Biochemist: The target is a Streptomyces protein containing an HNH endonuclease signature motif.

Target sequence: MAVYDLRVFDRMTKLFREAPCLAKGLSLPCWQWTGTINRGGYGRISIKFDDGWRPCSVHRVAYQIFIGPIPDGLELDHLCRVRHCCNPWHLEPVTKTVNIRRGLVPITFGSWWRDRTHCVNGHEYTPDTTRWTPDGKRKCRPCERIHNRASRARHKSR

Starting minibinder: MVEVDFNSGDPKERAKKVLEMIEKDPKLKEEAKVARKKWERLKDGAPDSIFNMFAYLLVKILNQ

The two are predicted to dock like this:
Amino acid sequence: MAVYDLRVFDRMTKLFREAPCLAKGLSLPCWQWTGTINRGGYGRISIKFDDGWRPCSVHRVAYQIFIGPIPDGLELDHLCRVRHCCNPWHLEPVTKTVNIRRGLVPITFGSWWRDRTHCVNGHEYTPDTTRWTPDGKRKCRPCERIHNRASRARHKSR
Amino acid sequence: MVEVDFNSGDPKERAKKVLEMIEKDPKLKEEAKVARKKWERLKDGAPDSIFNMFAYLLVKILNQ
């Protein structure tokens, strides 16, 4: 199992490129697939199963490797609105009905094109002021420093 | 359990450290061989995001 995940990871890293993510609230870059794209705009990768090779959705494969099983009956929604993105932290399991409704909203007209260059308290996001969580959330270090000073005695990192 | 601080240090060095931990675990011999081979391909040219992704996968392996 772990050897299989390492082999799939290796193949994936040859076939995506980082791109800036324009969606509000997502901090990690998109991993835009450069391999085969299906008719729906989703990336495809062939995966070896016990009974042969089958084409799979690259975002589903990435989610399963890094996050875990996809709940039965759910599909993965691209929170970044980029259908060929395979960054699993940009994916949310949702019902098929929700996924179809979300996919009909034009990305180019959303307010998230104006992603903030500054936090809510006015601190600029730079490499030095930005912390990234493993799940891809962007944190403002100056804000964290202020909050940690105020609550230092009781707060512990998990 | 091994935790990785994705906010400190060089992502490449972080991935190398976790790889070395896997290589020391006798229960992970096959994983170590495959992971080392992938490391050799990545070490001289991969971007930081790839090293972070690799380290995350290696931490999952180490903690199983």

Structural biologist: Every structure and binding effect we discuss is computed rather than measured.

Biochemist: What does Val34Glu + Ile50Val + Tyr56Lys do to the binder?

Structural biologist: It is predicted to be advantageous and becomes the parent, the design to beat. The starting binder has no reliable placement, but this one does. Glu34, in its second helix, lies against target Val3 and Leu6 and forms a salt bridge with Arg7. In the third helix, Val50 meets target Thr13 and Phe16, while Lys56 rests on Trp89. The charge pair may help orient the binder, though no mutation is tested alone.

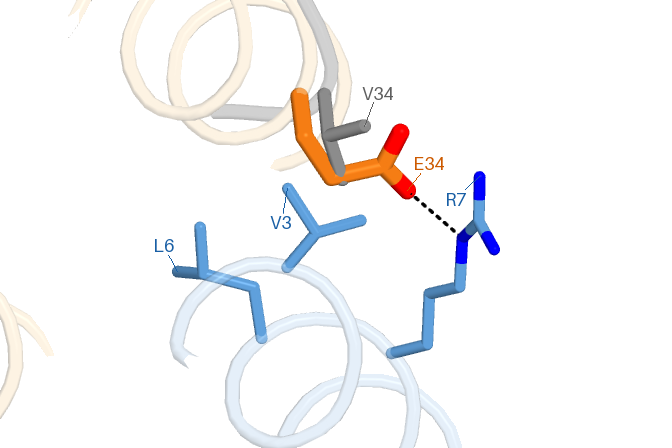
Val34Glu beside target Val3, Leu6 and Arg7, with the old side chain gray, the new one orange and target residues blue. Each close-up shows one of several predicted models, with close polar atoms joined by dashes; the description keeps to bonds found in a majority of the models.

Biochemist: And Leu42Ile + Lys56Glu + Ile61Leu?

Structural biologist: The modelled interface deteriorates sharply, leaving no dependable pose. In the parent, Leu42 touches target Phe9, Lys56 touches Trp89, and Ile61 sits against Ala2 and Leu6. Altered branching could spoil the hydrophobic fit, and an acid may suit the tryptophan's face less than lysine does.

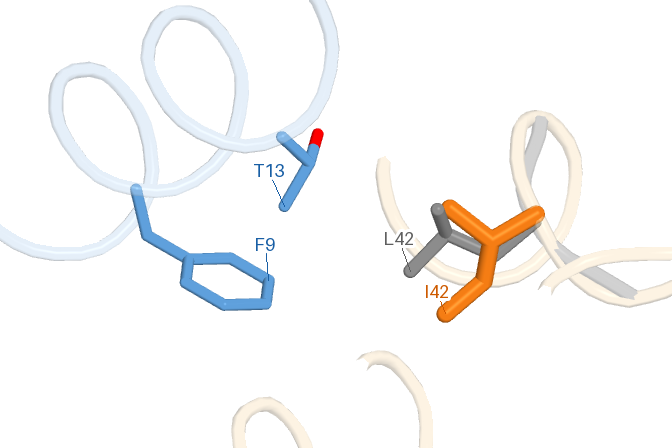
Leu42Ile, overlaid on the parent's pose, near target Phe9 and Thr13.

Biochemist: How does Ser8Thr + Lys38Leu + Met53Gln fare?

Structural biologist: It underperforms badly in silico, with no convincing placement. Binder Ser8, in a loop, has no stable contact to lose. However, leucine cannot keep Lys38's salt bridge to target Asp10, and glutamine brings polarity where Met53 nestles among target Phe9, Phe16, Trp31 and Phe66. We cannot tell which change matters.

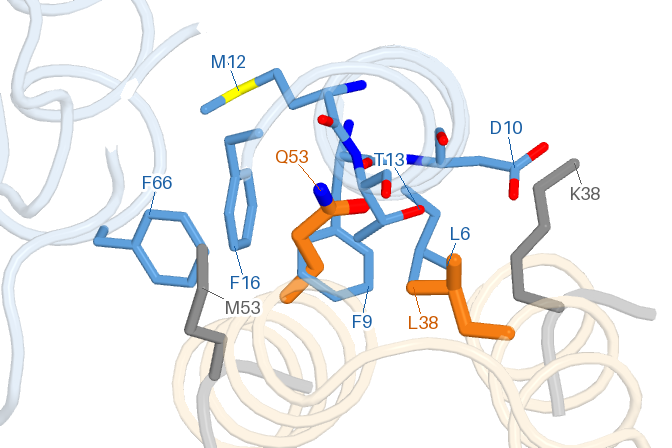
Met53Gln and Lys38Leu on the parent's pose, with target Phe9, Asp10, Phe16 and Phe66.

Biochemist: What about Lys38Glu + Ser49His + Phe54Ile?

Structural biologist: That is predicted to be severely damaging, and the pose becomes uncertain. Glu38 would face target Asp10 with a like charge. Histidine is bulky for the site where Ser49 hydrogen-bonds to target Glu18, and isoleucine removes the ring that Phe54 sets against target Phe9. Each could contribute.

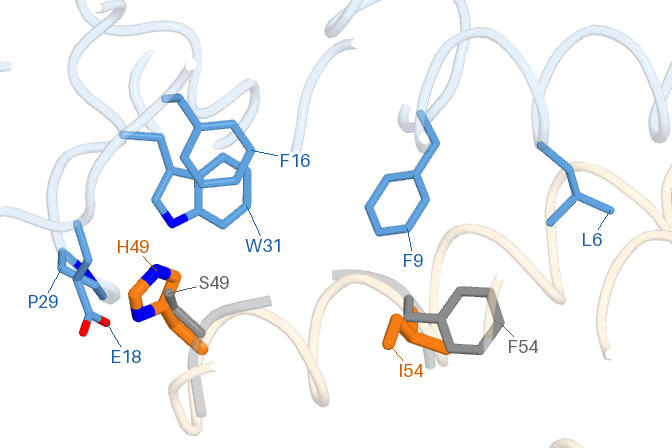
Ser49His and Phe54Ile on the parent's pose, near target Phe9, Glu18 and Trp31.

Biochemist: What happens with Asn52Asp?

Structural biologist: The modelled interface improves, making this the new parent. Position 52, in the binder's third helix, has no persistent target contact as either residue, so contacts do not explain the gain.

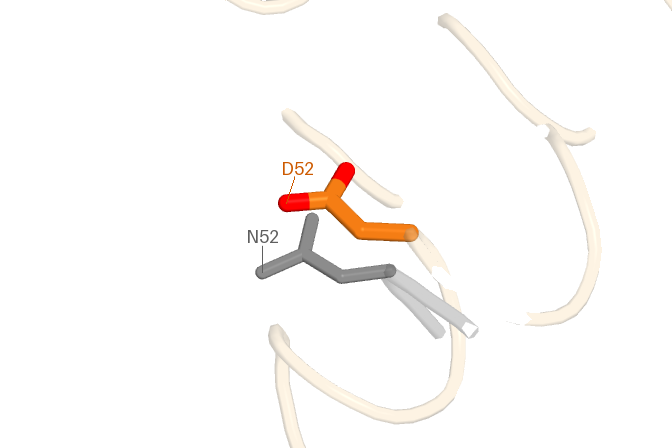
Asn52Asp, with no target residue close enough to draw.

Biochemist: What does Met53Phe + Phe54Ile + Leu57Tyr give?

Structural biologist: It underperforms in silico, and the binder shifts. Position 53 leaves target Phe9 and Phe16, keeps Trp31 and Phe66, and reaches Ile67, Pro88 and Trp89. Ile54 loses Phe9. Leu57 fits among target Asp5, Leu6, Phe9, Ile65 and Phe66, whereas Tyr57 lies against Ile67 and hydrogen-bonds to its backbone. Other contacts form, but binder Glu34 stops packing against Val3, Leu6 and Arg7. The larger rings may push the binder out of its seat.

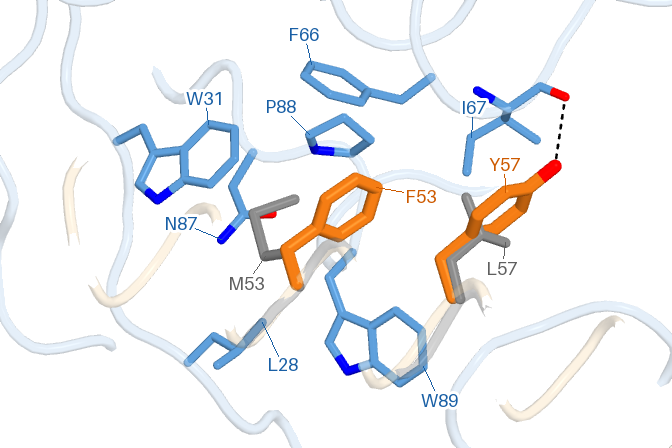
Met53Phe and Leu57Tyr, with the parent overlaid on the new pose, near target Trp31, Phe66, Ile67 and Trp89.

Biochemist: And Glu30Arg + Glu31Met + Met53Gln?

Structural biologist: Here the modelled interface deteriorates greatly, and no trustworthy pose emerges. In the parent's second helix, Glu30 grazes target Val3 and Glu31 meets Ala2. Removing both acids might weaken attraction to the target helix carrying Arg7, but that cannot be separated from changing Met53 in its aromatic pocket.

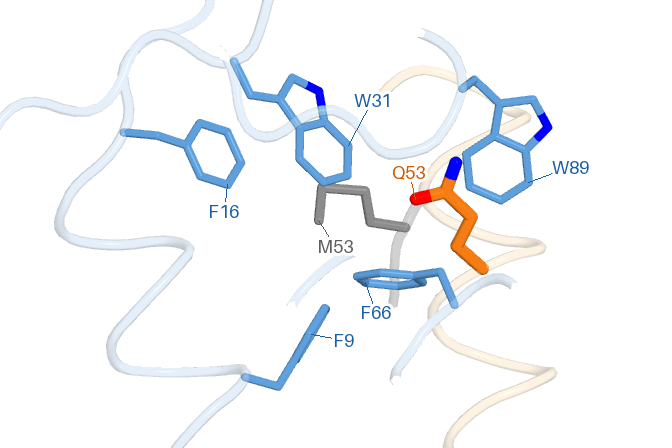
Met53Gln among target Phe9, Phe16, Trp31, Phe66 and Trp89.

Biochemist: What about Phe54Trp alone?

Structural biologist: It is predicted to be highly damaging, with no reliable placement left. Phe54 rests against target Phe9. Tryptophan is also aromatic, so its extra size or different shape probably disturbs that contact or the binder's own packing.

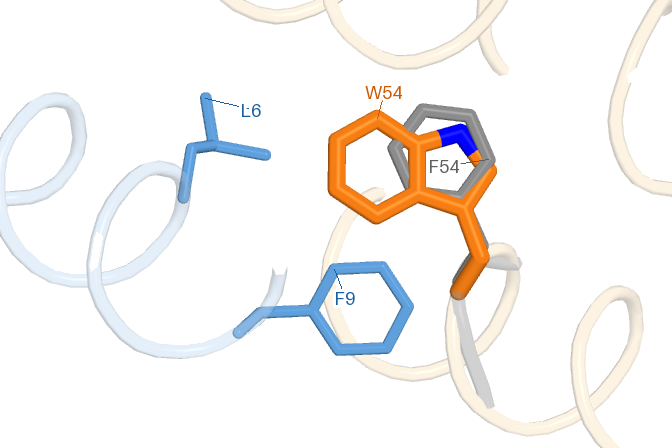
Phe54Trp on the parent's pose, beside target Leu6 and Phe9.

Biochemist: How does Glu34Trp + Arg41His + Val50Ser compare?

Structural biologist: It underperforms by a wide margin in silico and finds no settled position. Tryptophan cannot reproduce Glu34's salt bridge to target Arg7. Arg41, also in the second helix, pairs with target Asp10 and hydrogen-bonds to Thr13, which the shorter, mostly neutral histidine would struggle to match. Serine also offers target Phe16 less hydrophobic surface than Val50 does.

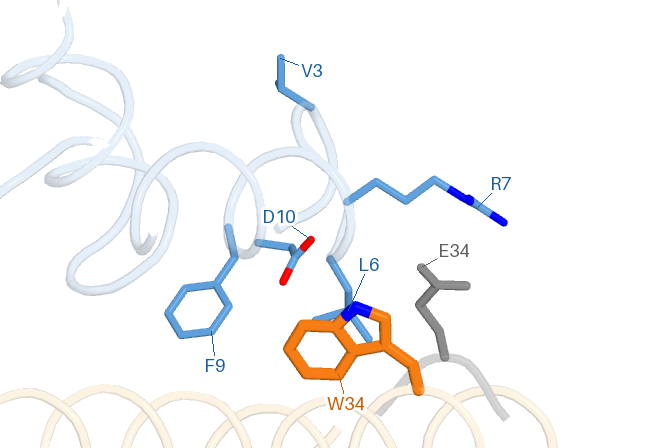
Glu34Trp near target Val3, Leu6 and Arg7.

Biochemist: What comes of Val50Ile + Phe54Tyr + Leu57Gln?

Structural biologist: The modelled interface deteriorates drastically, and the pose is unresolved. Position 50 gains bulk beside target Phe16, and position 54 gains a hydroxyl near Phe9. Glutamine puts an amide in Leu57's greasy site among target Leu6, Phe9, Ile65 and Phe66. Burying polar groups without partners is a plausible cost.

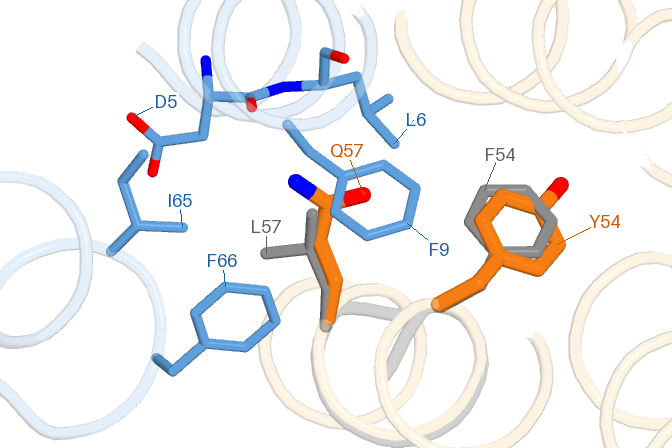
Leu57Gln and Phe54Tyr on the parent's pose, near target Leu6, Phe9, Ile65 and Phe66.

Biochemist: And Glu34Leu + Arg41Ala + Lys60Leu?

Structural biologist: The combination is predicted to be very damaging, with no credible placement. These nonpolar side chains cannot make the salt bridges to target Arg7 and Asp10, or the hydrogen bonds from Lys60, in the third helix, to the backbone of target Gln64 and Ile65. Added hydrophobicity apparently does not compensate.

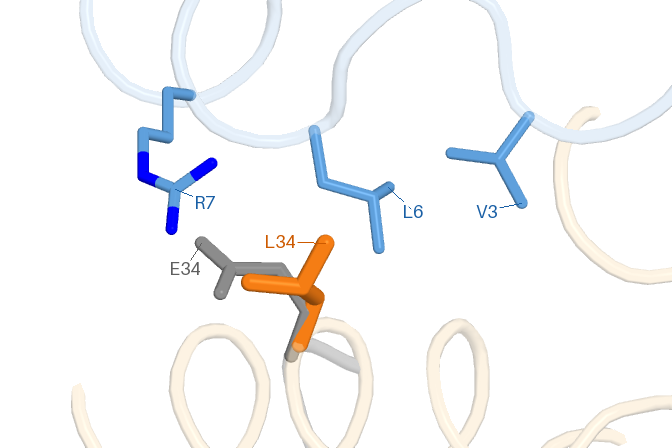
Glu34Leu beside target Val3, Leu6 and Arg7.

Biochemist: What does Lys56Tyr do by itself?

Structural biologist: It is predicted to be tolerated, performing about the same, so the parent stays. Lysine touches target Trp89, while tyrosine also reaches Phe66 and Trp112. But the binder shifts, Leu42 loses target Phe9, and Lys60 loses its bond to Gln64. The gains and losses may cancel.

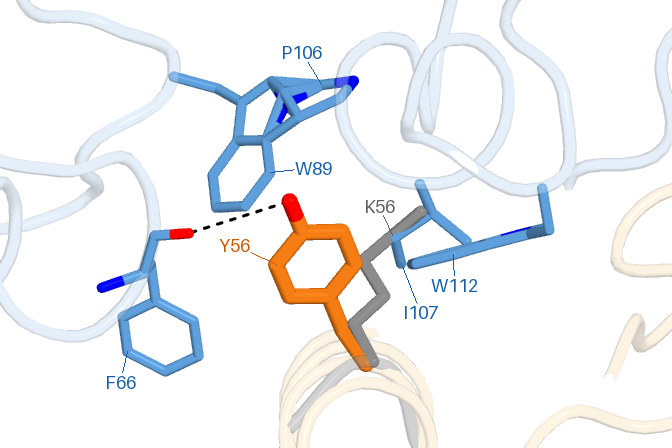
Lys56Tyr, with the parent overlaid on the new pose, near target Phe66, Trp89 and Trp112.

Biochemist: What about Asp25Asn + Lys38Met + Met53Gln?

Structural biologist: This outperforms the parent in silico and replaces it. Loop position 25 has no lasting target contact either way. Met38 gives up the salt bridge and the contact with target Arg7, but lies against Phe9 and Asp10. Gln53 keeps target Trp31 and Phe66 while losing Phe9 and Phe16. Binder Glu34 and Ala35 also lose Leu6, and Leu42 loses Phe9, so contacts explain the gain poorly.

Flexible methionine may fit at 38 where branched leucine does not. Met53Gln also appears in earlier trials that fare badly, so its effect may depend on the accompanying mutations.

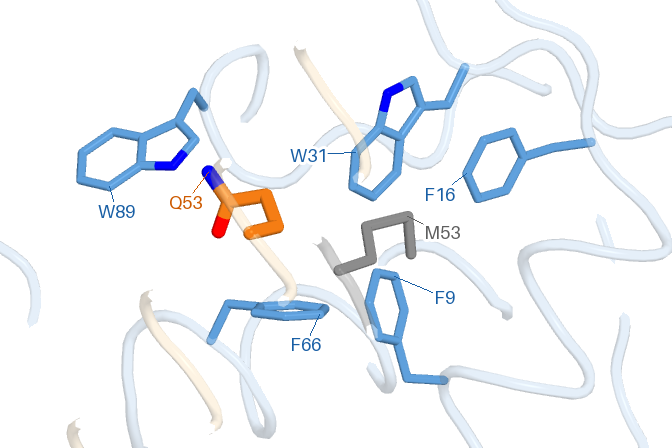
Met53Gln with target Phe9, Phe16, Trp31, Phe66 and Trp89.

Biochemist: How does Ile22Leu + Pro47Ser + Lys56Tyr fare?

Structural biologist: The modelled interface improves, and these mutations carry forward. Position 22, in the first helix, makes no consistent target contact before or after. In the loop preceding the third helix, Pro47 merely rests against target Glu18, whereas Ser47 hydrogen-bonds to it. Tyr56 packs against target Phe66 and Trp89, where lysine only brushes Trp89. Binder Glu34 and Ala35 regain Leu6, while Leu57 loses Asp5. Since Lys56Tyr alone is neutral in the earlier parent, the benefit may come from its companions or its new setting.

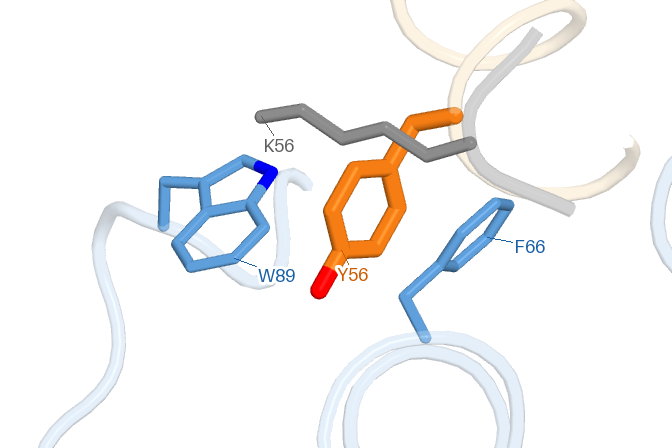
Lys56Tyr beside target Phe66 and Trp89.

Biochemist: And Arg41Met + Val50Pro + Gln64Arg?

Structural biologist: It underperforms heavily in silico, without a dependable pose. Methionine cannot supply Arg41's bonds to target Asp10 and Thr13, although it removes a like charge near Lys14. Proline could distort the third helix where Val50 meets target Phe16. The binder's terminal Gln64 only skims target Ala2, so it has little contact to lose.

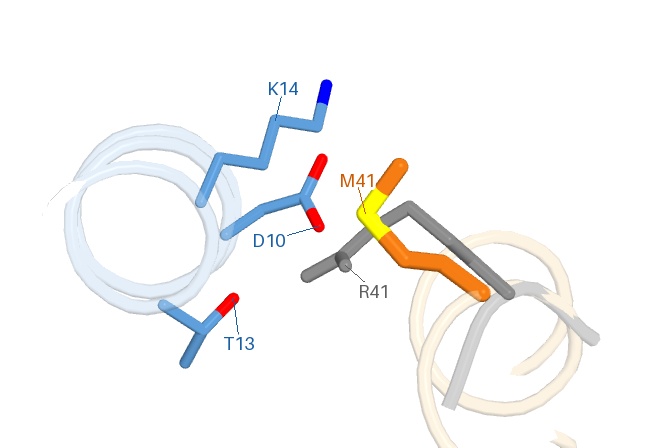
Arg41Met on the parent's pose, near target Asp10, Thr13 and Lys14.

Biochemist: What does Glu30Tyr + Glu34Lys + Lys60Met give?

Structural biologist: It is predicted to be strongly damaging, leaving the placement uncertain. Glu30 has only a glancing contact with target Val3. Lys34, however, would replace the salt bridge to target Arg7 with likely repulsion, and Met60 cannot keep lysine's hydrogen bond to the backbone of target Ile65.

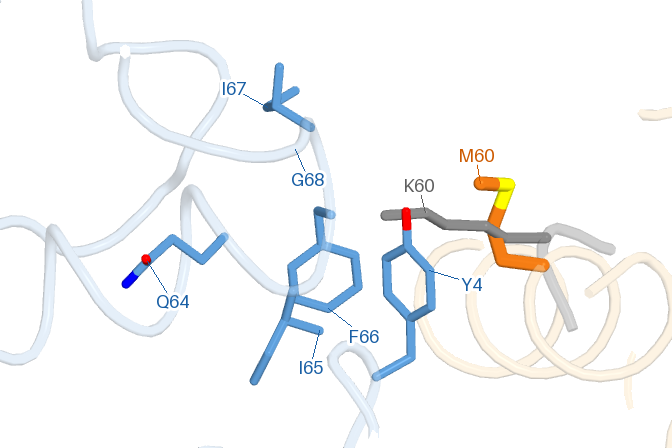
Lys60Met near target Gln64, Ile65 and Phe66.

Biochemist: Which design is best overall?

Structural biologist: The one from the Ile22Leu + Pro47Ser + Lys56Tyr trial. It far outperforms the start in silico and has a confidently predicted interface. It also carries Asp25Asn, Val34Glu, Lys38Met, Ile50Val, Asn52Asp and Met53Gln, while position 56 has returned to its original tyrosine.

Final sequence: MVEVDFNSGDPKERAKKVLEMLEKNPKLKEEAKEARKMWERLKDGASDSVFDQFAYLLVKILNQ

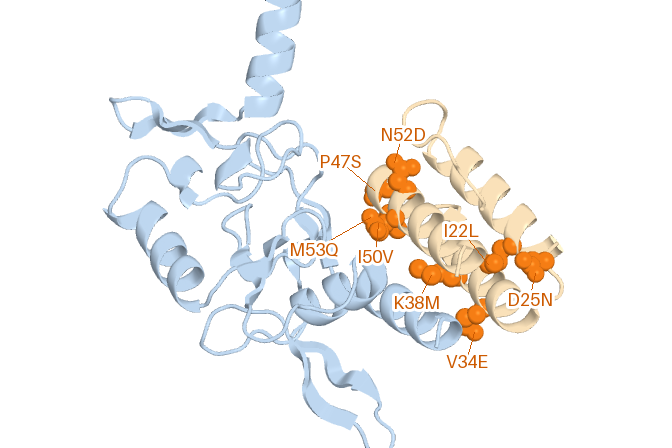
The final complex, with the target pale blue, the binder pale orange and side chains differing from the start as orange spheres.

Biochemist: What does this target want from a binder?

Structural biologist: The predictions favor two helices with closely fitted hydrophobic side chains and polar anchors around them. The binder's second helix needs an acid at 34 for target Arg7 and arginine at 41 for Asp10 and Thr13. Between them, small Ala35 meets Leu6 and flexible Met38 meets Phe9.

On the third helix, the predictions favor Val50 against target Phe16, Leu57 among Leu6, Phe9, Ile65 and Phe66, and Ile61 against Ala2 and Leu6. Binder Gln53 and Tyr56 cover target Phe66 and Trp89, with the glutamine now hydrogen-bonding to Trp89 and touching Phe9 and Trp31. Small hydroxyls at 47 and 49 bond to target Glu18, and Lys60 reaches the Ile65 backbone. Asp52 and Phe54 are worth keeping, though neither is a main contact in the final model.

The predictions argue against tryptophan at 54, reversed charges at 34 or 38, stripping the polar anchors, and large or polar replacements for Leu57. Only the first of those warnings rests on a mutation tested alone.